Mutating a minibinder against a MarR-type protein

The target was an HTH marR-type domain-containing protein from Actinomycetes, or possibly one domain of it. Its site was a largely helical surface, with hydrophobic side chains flanked by charged ones.

Target sequence: MHGTDAVAIVEIINAEGRGLPLRPAHLAERIGLTTGATSILLNRLEKAGHVVRTHEHRDRRVVTLRSTPGIHAAATAFYEPLSRLLGTVLGDYSAADLERTDSVVSRLRSTMHTHMSELDPPDRSPAS

The starting binder had 63 residues and two helices: MLSPYRFKNILFLLIVILQEEIKEHREEIIERMQEGGMSKEDAELIIEIIEAMFNRIKRDLLS

Backbone model:
């Protein structure tokens, strides 16, 4: 299924970006699968050309996971132009305007969070 | 020292809005990717990857 495959790829990409590529066992833990199910998933993704297993550690028995350039480039090509357009729109506003807008949203979020925190599980009120 | 996270709440809302736009235009986005030579299966996976990346960013912004 695409959902679990997508989450696995995102975890692999994120770990690469931090300079700490995941091992298969670590990926299994992060996506909530058994090691066996993770191996099947990795075999599928590697066959499809989206992930590779590499031996980059001093101990060559250690396997690490990397995404392929094609999958990363495709995702970037989708969001990067829109990100630039949105950045241009935001650039039309002063820092003070953006700070005010951000503060209003922050207050609204806090108000909703406080309200939701006060919605404890209902007791067995007989009134209804 | 200016941080790219200075406007976290604006960024959070932008991601929410963008996710709704992607959902509404899913088939059009897939068609455009296929016109560029991508299989439908790969185009669908790319959309799911983008969704997963956005969900992760939203979680990080709530930290």
């Amino acid at each position: 299924m695409h959902g679990t495959d997508a989450v696995a790829i995102v975890e692999i990409i994120n770990a690469e970006g931090r300079g700490l590529p995941l091992r298969p066992a670590h990926l299994a833990e992060r996506i909530g699968l058994t090691t066996g199910a993770t191996s099947i998933l990795l075999n599928r993704l590697e066959k499809a050309g989206h992930v590779v297993r590499t031996h980059e550690h001093r101990d060559r028995r250690v396997v690490t996971l990397r995404s392929t350039p094609g999958i990363h480039a495709a995702a970037t090509a989708f969001y990067e132009p829109l990100s630039r357009l949105l950045g241009t729109v935001l650039g039309d506003y002063s820092a003070a305007d953006l700070e005010r807008t951000d503060s209003v949203v922050s207050r609204l979020r806090s108000t909703m969070h406080t309200h939701m925190s006060e919605l404890d599980p209902p007791d067995r009120s007989p009134a209804s | 020292m200016l941080s790219p996270y200075r406007f976290k709440n604006i960024l959070f809302l932008l991601i929410v809005i963008l996710q709704e736009e992607i959902k509404e235009h899913r088939e059009e986005i897939i068609e455009r990717m296929q016109e560029g030579g991508m299989s439908k299966e790969d185009a669908e996976l790319i959309i799911e990857i983008i969704e997963a990346m956005f969900n992760r960013i939203k979680r990080d912004l709530l930290s």

All structures and outcomes here were computed, and none was measured. Each trial mutated the best binder so far, called the incumbent, and was compared with it.

1. I10A+I22L+I29L altered the binder's first helix, where I10 packed on target L98, T101 and D102, and I22 and I29 lay against target F78. The calculation strongly disfavored the variant, and the starting design stayed. No reliable bound arrangement emerged. Alanine may have left a cavity at position 10, but the leucines could also have contributed.

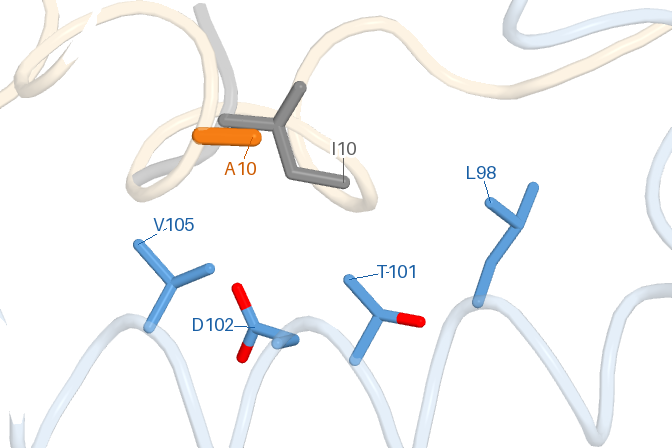
I10A beside target L98, T101, D102 and V105, with the old side chain gray, the new one orange and target residues blue. Here and below, any dashes link polar atoms that lie close in one sampled model; only those that persist from model to model count as bonds in the text.

2. F7Y+M33F+I49V changed F7, in a loop over target L98, E99 and D102; M33, which grazed target F78; and I49, on the second helix against target A6, I9 and I71. The set was predicted to strengthen binding and became the incumbent. Y7 and V49 kept their predecessors' partners, while F33 settled on target A74 and F78. Binder L45 and I50 also reached target I71 and A75, respectively, suggesting a closer hydrophobic fit.

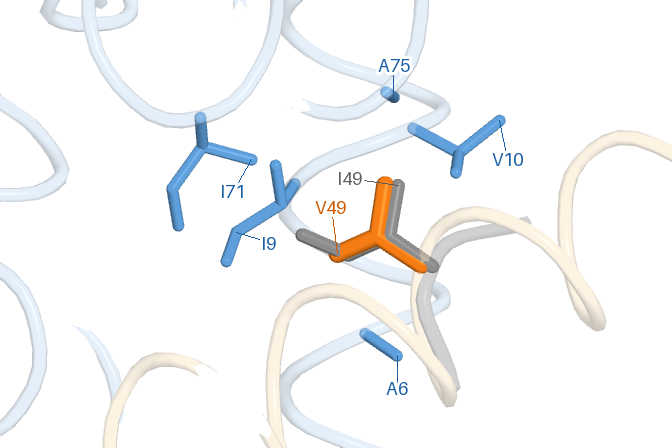
I49V among target A6, I9, V10, I71 and A75.

3. F12E+A52W+M53F replaced residues touching target R109 (F12), A6, V7 and V10 (A52), and V10 and Y79 (M53). The variant scored below the incumbent and was discarded. E12 met R109 without forming a salt bridge, W52 lost A6, and F53 traded Y79 for target I13. Two bulky neighboring rings may have shifted the second helix.

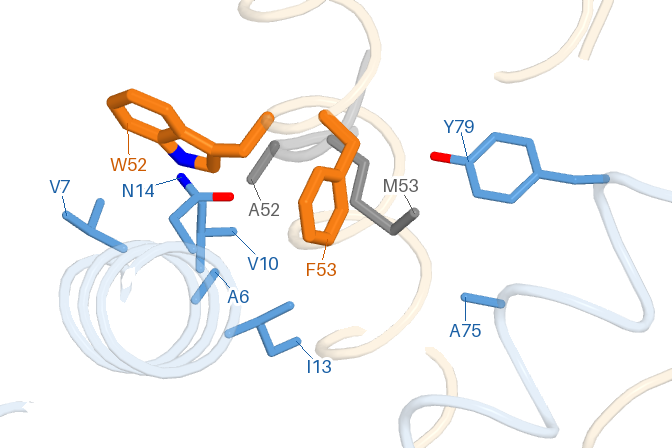
M53F and A52W near target A6, V7, V10, I13 and Y79.

4. Y7F+L18I removed the hydroxyl from the ring on target L98, E99 and D102, and reshaped the leucine on target L82. Predicted binding was essentially unchanged, so the incumbent stood. Both positions kept their partners, suggesting that the hydroxyl had added little in trial 2.

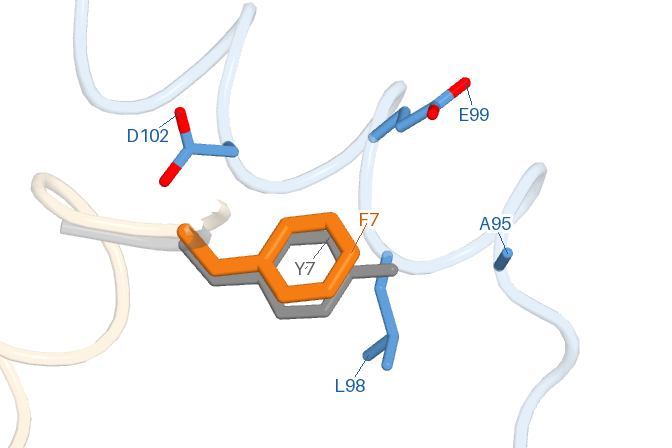
Y7F with target A95, L98, E99 and D102.

5. I10L+L14I+M53D involved I10, on target L98, T101 and D102; L14, with no lasting contact; and M53, on target V10 and Y79. The calculation rated it level with the incumbent, which remained. L10 retained only D102, I14 brushed target L86 and L90, and D53 hydrogen-bonded to target N14 and Y79. Those bonds may have offset lost packing, including that of binder I29 and F33 on target F78.

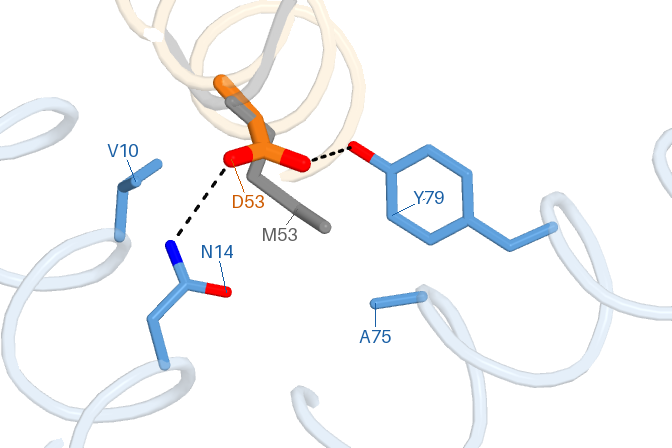
M53D with target V10, N14, A75 and Y79.

6. L18Y+E48D+A52E changed L18, against target L82; E48, against target H2; and A52, over target A6, V7 and V10. These mutations were expected to help, and all were carried forward. Y18 spanned target Y79 and L82, D48 made only glancing contacts, and E52 lay on V7 and V10. Binder F54 gained target Y79, and binder R56 no longer sat close to target R18 and R30. Extra aromatic packing and less repulsion between positive charges were both plausible causes.

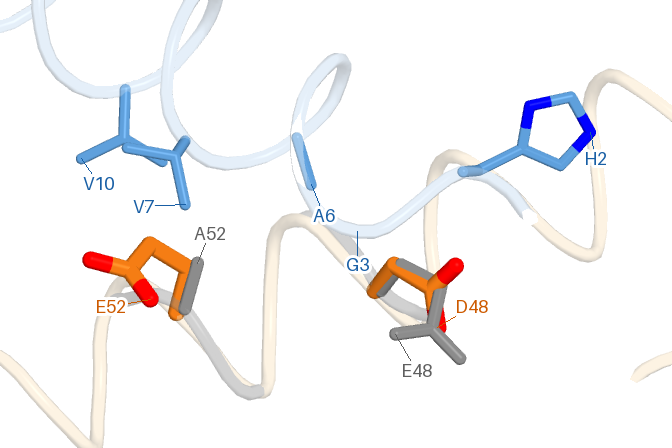
A52E and E48D near target H2, G3, A6, V7 and V10.

7. I10R+Y18M replaced the isoleucine on target L98, T101 and D102 and the tyrosine on target Y79 and L82. The pair was predicted to weaken binding greatly and was dropped. R10 formed a salt bridge with D102, but binder Y7 lost its packing on target L98, E99 and D102. M18 exchanged Y79 for target L86. The long, charged arginine probably disrupted a snug patch, although it was not tested alone.

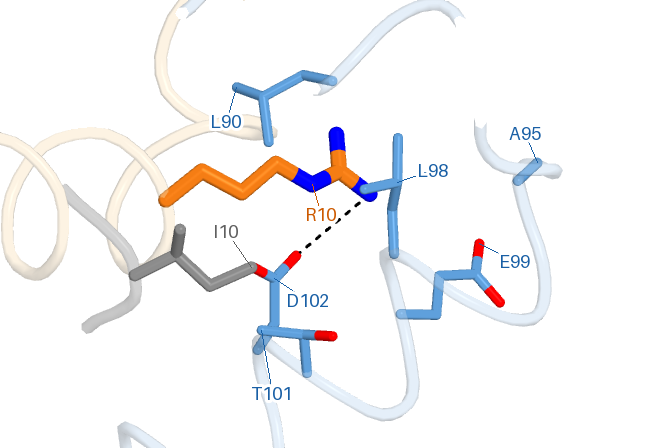
I10R among target L90, L98, E99, T101 and D102.

8. N9H+F54L altered N9, which hydrogen-bonded to target D102 and packed on target V105 and S106, and F54, which rested on target Y79. The variant scored about even with the incumbent and was not adopted. H9 preserved the contacts and added a hydrogen bond to S106, while L54 had no persistent partner. Either both changes were minor or they canceled.

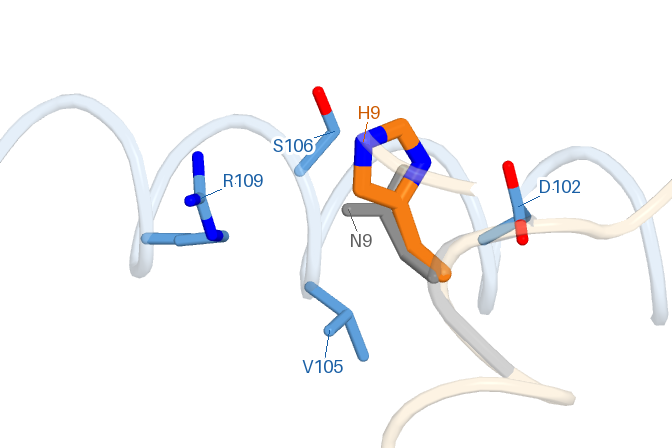
N9H facing target D102, V105, S106 and R109.

9. N9G+E41D+L62E removed the side chain on target D102, V105 and S106, shortened a glutamate grazing target H2, and replaced a leucine on target R109. The calculation showed no clear preference, leaving the incumbent in place. G9 kept only its backbone hydrogen bond to D102, D41 lost contact, and E62 formed a salt bridge with R109. The backbone may have supplied what mattered most at position 9.

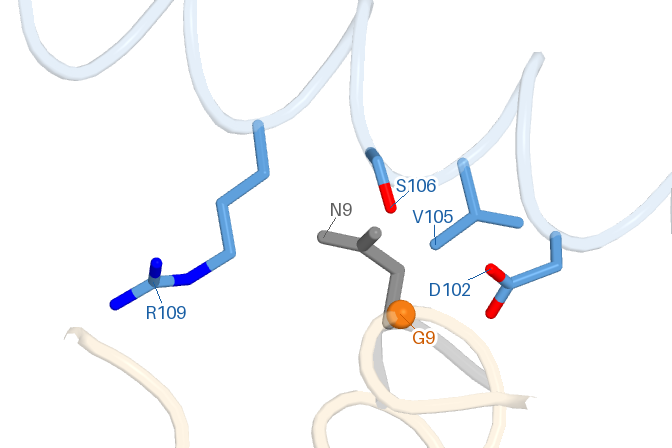
N9G with target D102, V105, S106 and R109.

10. M53F+L62F put rings in place of M53, on target V10, and L62, on target R109. Little change in binding was predicted, and neither was kept. F53 touched V10 and target I13, and F62 stayed on R109. This tolerance of F53 pointed to A52W, F12E or the combination as the difficulty in trial 3.

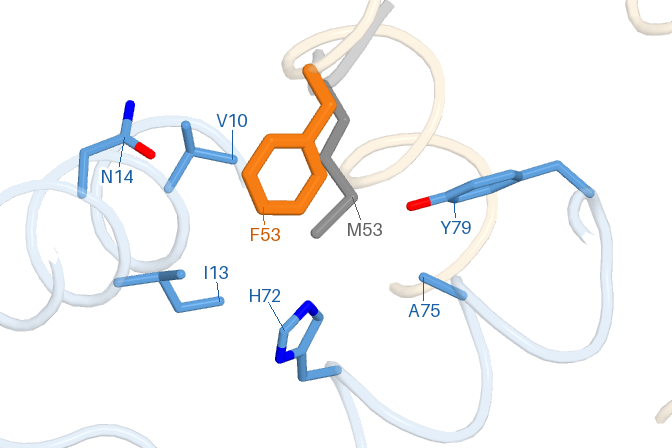
M53F near target V10, I13, N14 and Y79.

11. F12L+M38Y changed F12, which by then had no stable contact, and M38, a loop residue just reaching target A74. The calculation favored the pair, making it the new incumbent. L12 packed on target R109, Y38 packed on A74, and binder I46 gained target A75. A broad ring could plausibly cover the surface around a small alanine better than a flexible methionine could.

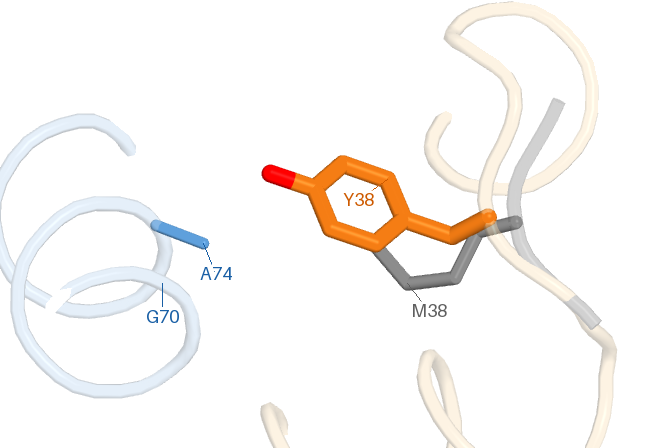
M38Y beside target G70 and A74.

12. L12F+D42E+F54W enlarged L12, on target R109; D42, hydrogen-bonded to target H50; and F54, on target Y79. The variant was expected neither to help nor to hurt, and the incumbent held. F12 and E42 only skimmed their partners, while W54 stayed on Y79. The H50 hydrogen bond thus seemed dispensable in this combination.

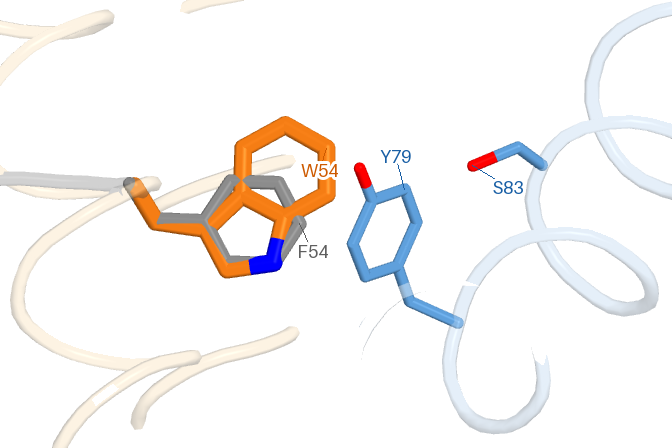
F54W with target Y79 and S83.

13. Y7H+Y18I+L62E replaced the tyrosine on target L98, E99 and D102, the tyrosine on target Y79 and L82, and a leucine brushing target R109. It scored roughly the same as the incumbent and was set aside. H7 kept only L98, I18 touched target L82 and L86, and E62 made no salt bridge this time. New packing elsewhere, such as binder L2 on L98, may have compensated. Tyrosine evidently was not essential at either position.

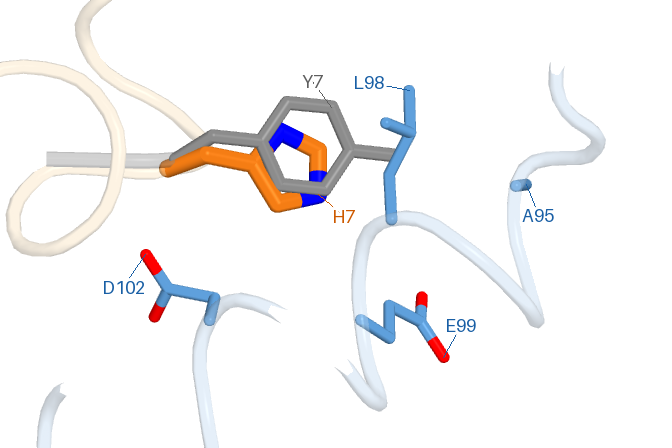
Y7H near target A95, L98, E99 and D102.

14. L12F+L62Q changed two residues at target R109, with L12 packed against it and L62 at its fringe. Predicted binding hardly moved, and the incumbent was retained. F12 packed on R109 and Q62 remained marginal. Since restoring phenylalanine again carried no apparent cost, M38Y was the likelier source of the gain in trial 11.

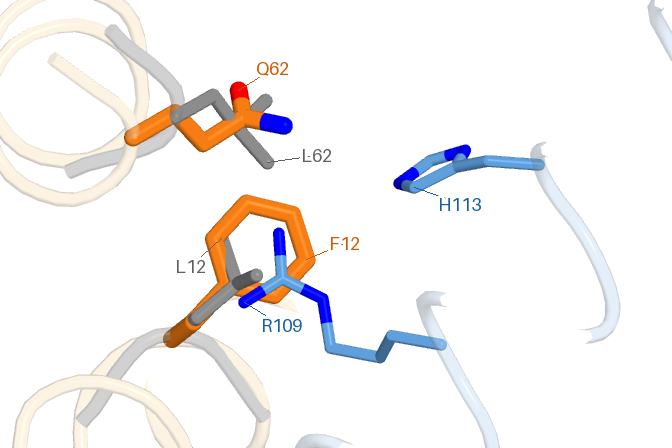
L12F and L62Q beside target R109 and H113.

15. D42Y+I46F introduced rings on the second helix, where D42 hydrogen-bonded to target H50 and I46 packed on target I71, A74 and A75. The variant scored far below the incumbent and was rejected. Y42 lay on H50 and I71, and F46 additionally reached target F78. However, binder F33 lost F78 and binder Y38 lost A74. The new rings probably crowded a region that was already well filled.

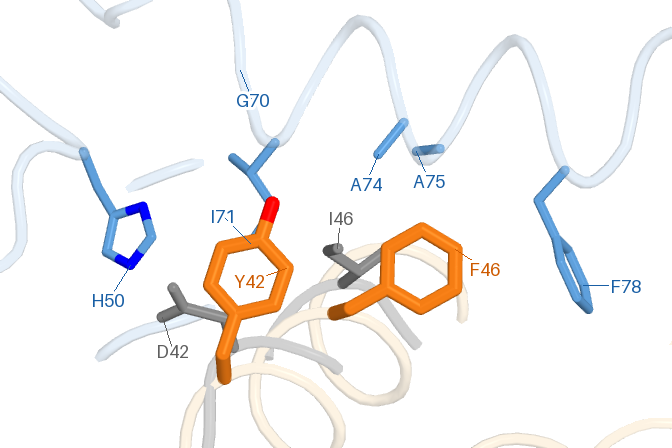
I46F and D42Y among target H50, I71, A74, A75 and F78.

16. I29P+L45F+V49T replaced I29, on target F78; binder L45, on target D5, A6, I9 and H50; and V49, on target A6, I9 and I71. The mutations were predicted to impair binding and were not kept. F45 spread onto target M1, L45 and I71, but P29 lost contact, T49 held only I9, and binder I22 left F78. Proline may have distorted the first helix, and threonine's hydroxyl may have suited its nonpolar surroundings poorly.

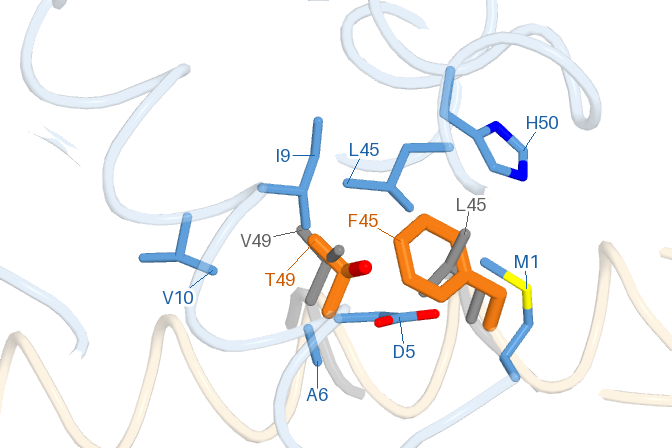
L45F and V49T near the target's D5, A6, I9, L45 and H50.

17. M1N+N9F+R56Y changed binder M1, which had no regular partner; N9, hydrogen-bonded to target D102 and R109; and R56, on target V10 and salt-bridged to target E11. The calculation was indifferent, so the incumbent continued. N1 stayed free, while F9 kept the backbone bond to D102 and packed on target V105 and S106. Y56 gave up the salt bridge but packed on target V10 and N14 and hydrogen-bonded to target R18, perhaps an even exchange.

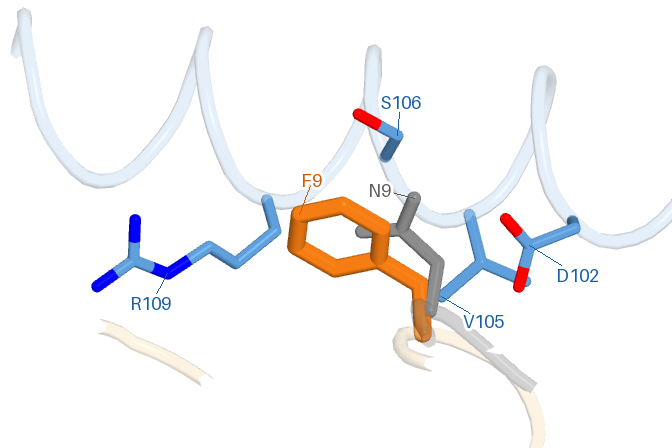
N9F facing target D102, V105, S106 and R109.

18. Y18R+L45H replaced binder Y18, on target Y79 and L82, and binder L45, on target D5, A6, I9 and H50. The pair was expected to hurt considerably and was discarded. Binder R18 kept only L82. H45 hydrogen-bonded to H50 but abandoned D5, A6 and I9, and the bond from binder D42 to H50 disappeared. Polar side chains probably fitted these hydrophobic patches badly, though the two effects could not be separated.

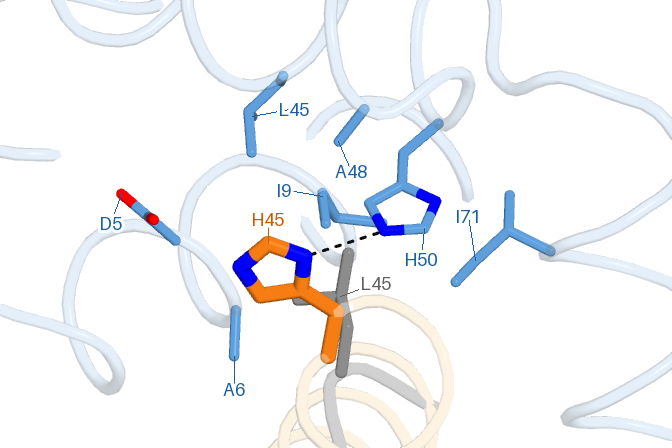
L45H with the target's D5, A6, I9, H50 and I71.

The best design came from trial 11 and carried F7Y+F12L+L18Y+M33F+M38Y+E48D+I49V+A52E. It scored far above the start, with a confidently predicted interface.

Final sequence: MLSPYRYKNILLLLIVIYQEEIKEHREEIIERFQEGGYSKEDAELIIDVIEEMFNRIKRDLLS

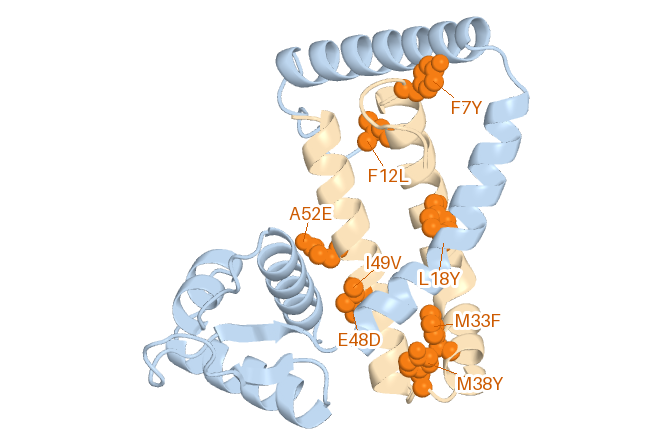
The final complex, with the target pale blue, the binder pale orange and side chains that differ from the start as orange spheres.

The predictions favored a binder with well-fitted hydrophobic side chains along both helices. At one end, they favored isoleucine or leucine at binder position 10 and accepted a ring at 7, beside target L98 and D102, with the backbone of binder residues 8 to 10 hydrogen-bonding to D102. On the second helix, the preferred design used aliphatic L45, I46, V49 and I50 against target A6, I9, I71, A74, A75 and F78. Binder I22, I29 and F33 covered F78, Y38 covered A74, and tyrosine or isoleucine at 18 served target L82. Binder E52, over target V7 and V10, accompanied a gain, while positions 9, 53, 54 and 62 tolerated varied chemistry.

Because mutations came in groups, the warnings applied to combinations. The predictions disfavored sets with alanine or arginine at binder position 10, arginine at 18 with histidine at 45, proline at 29 with phenylalanine at 45 and threonine at 49, or large rings at 42 and 46 or at 52. A new salt bridge or hydrogen bond did not rescue variants that gave up key hydrophobic packing.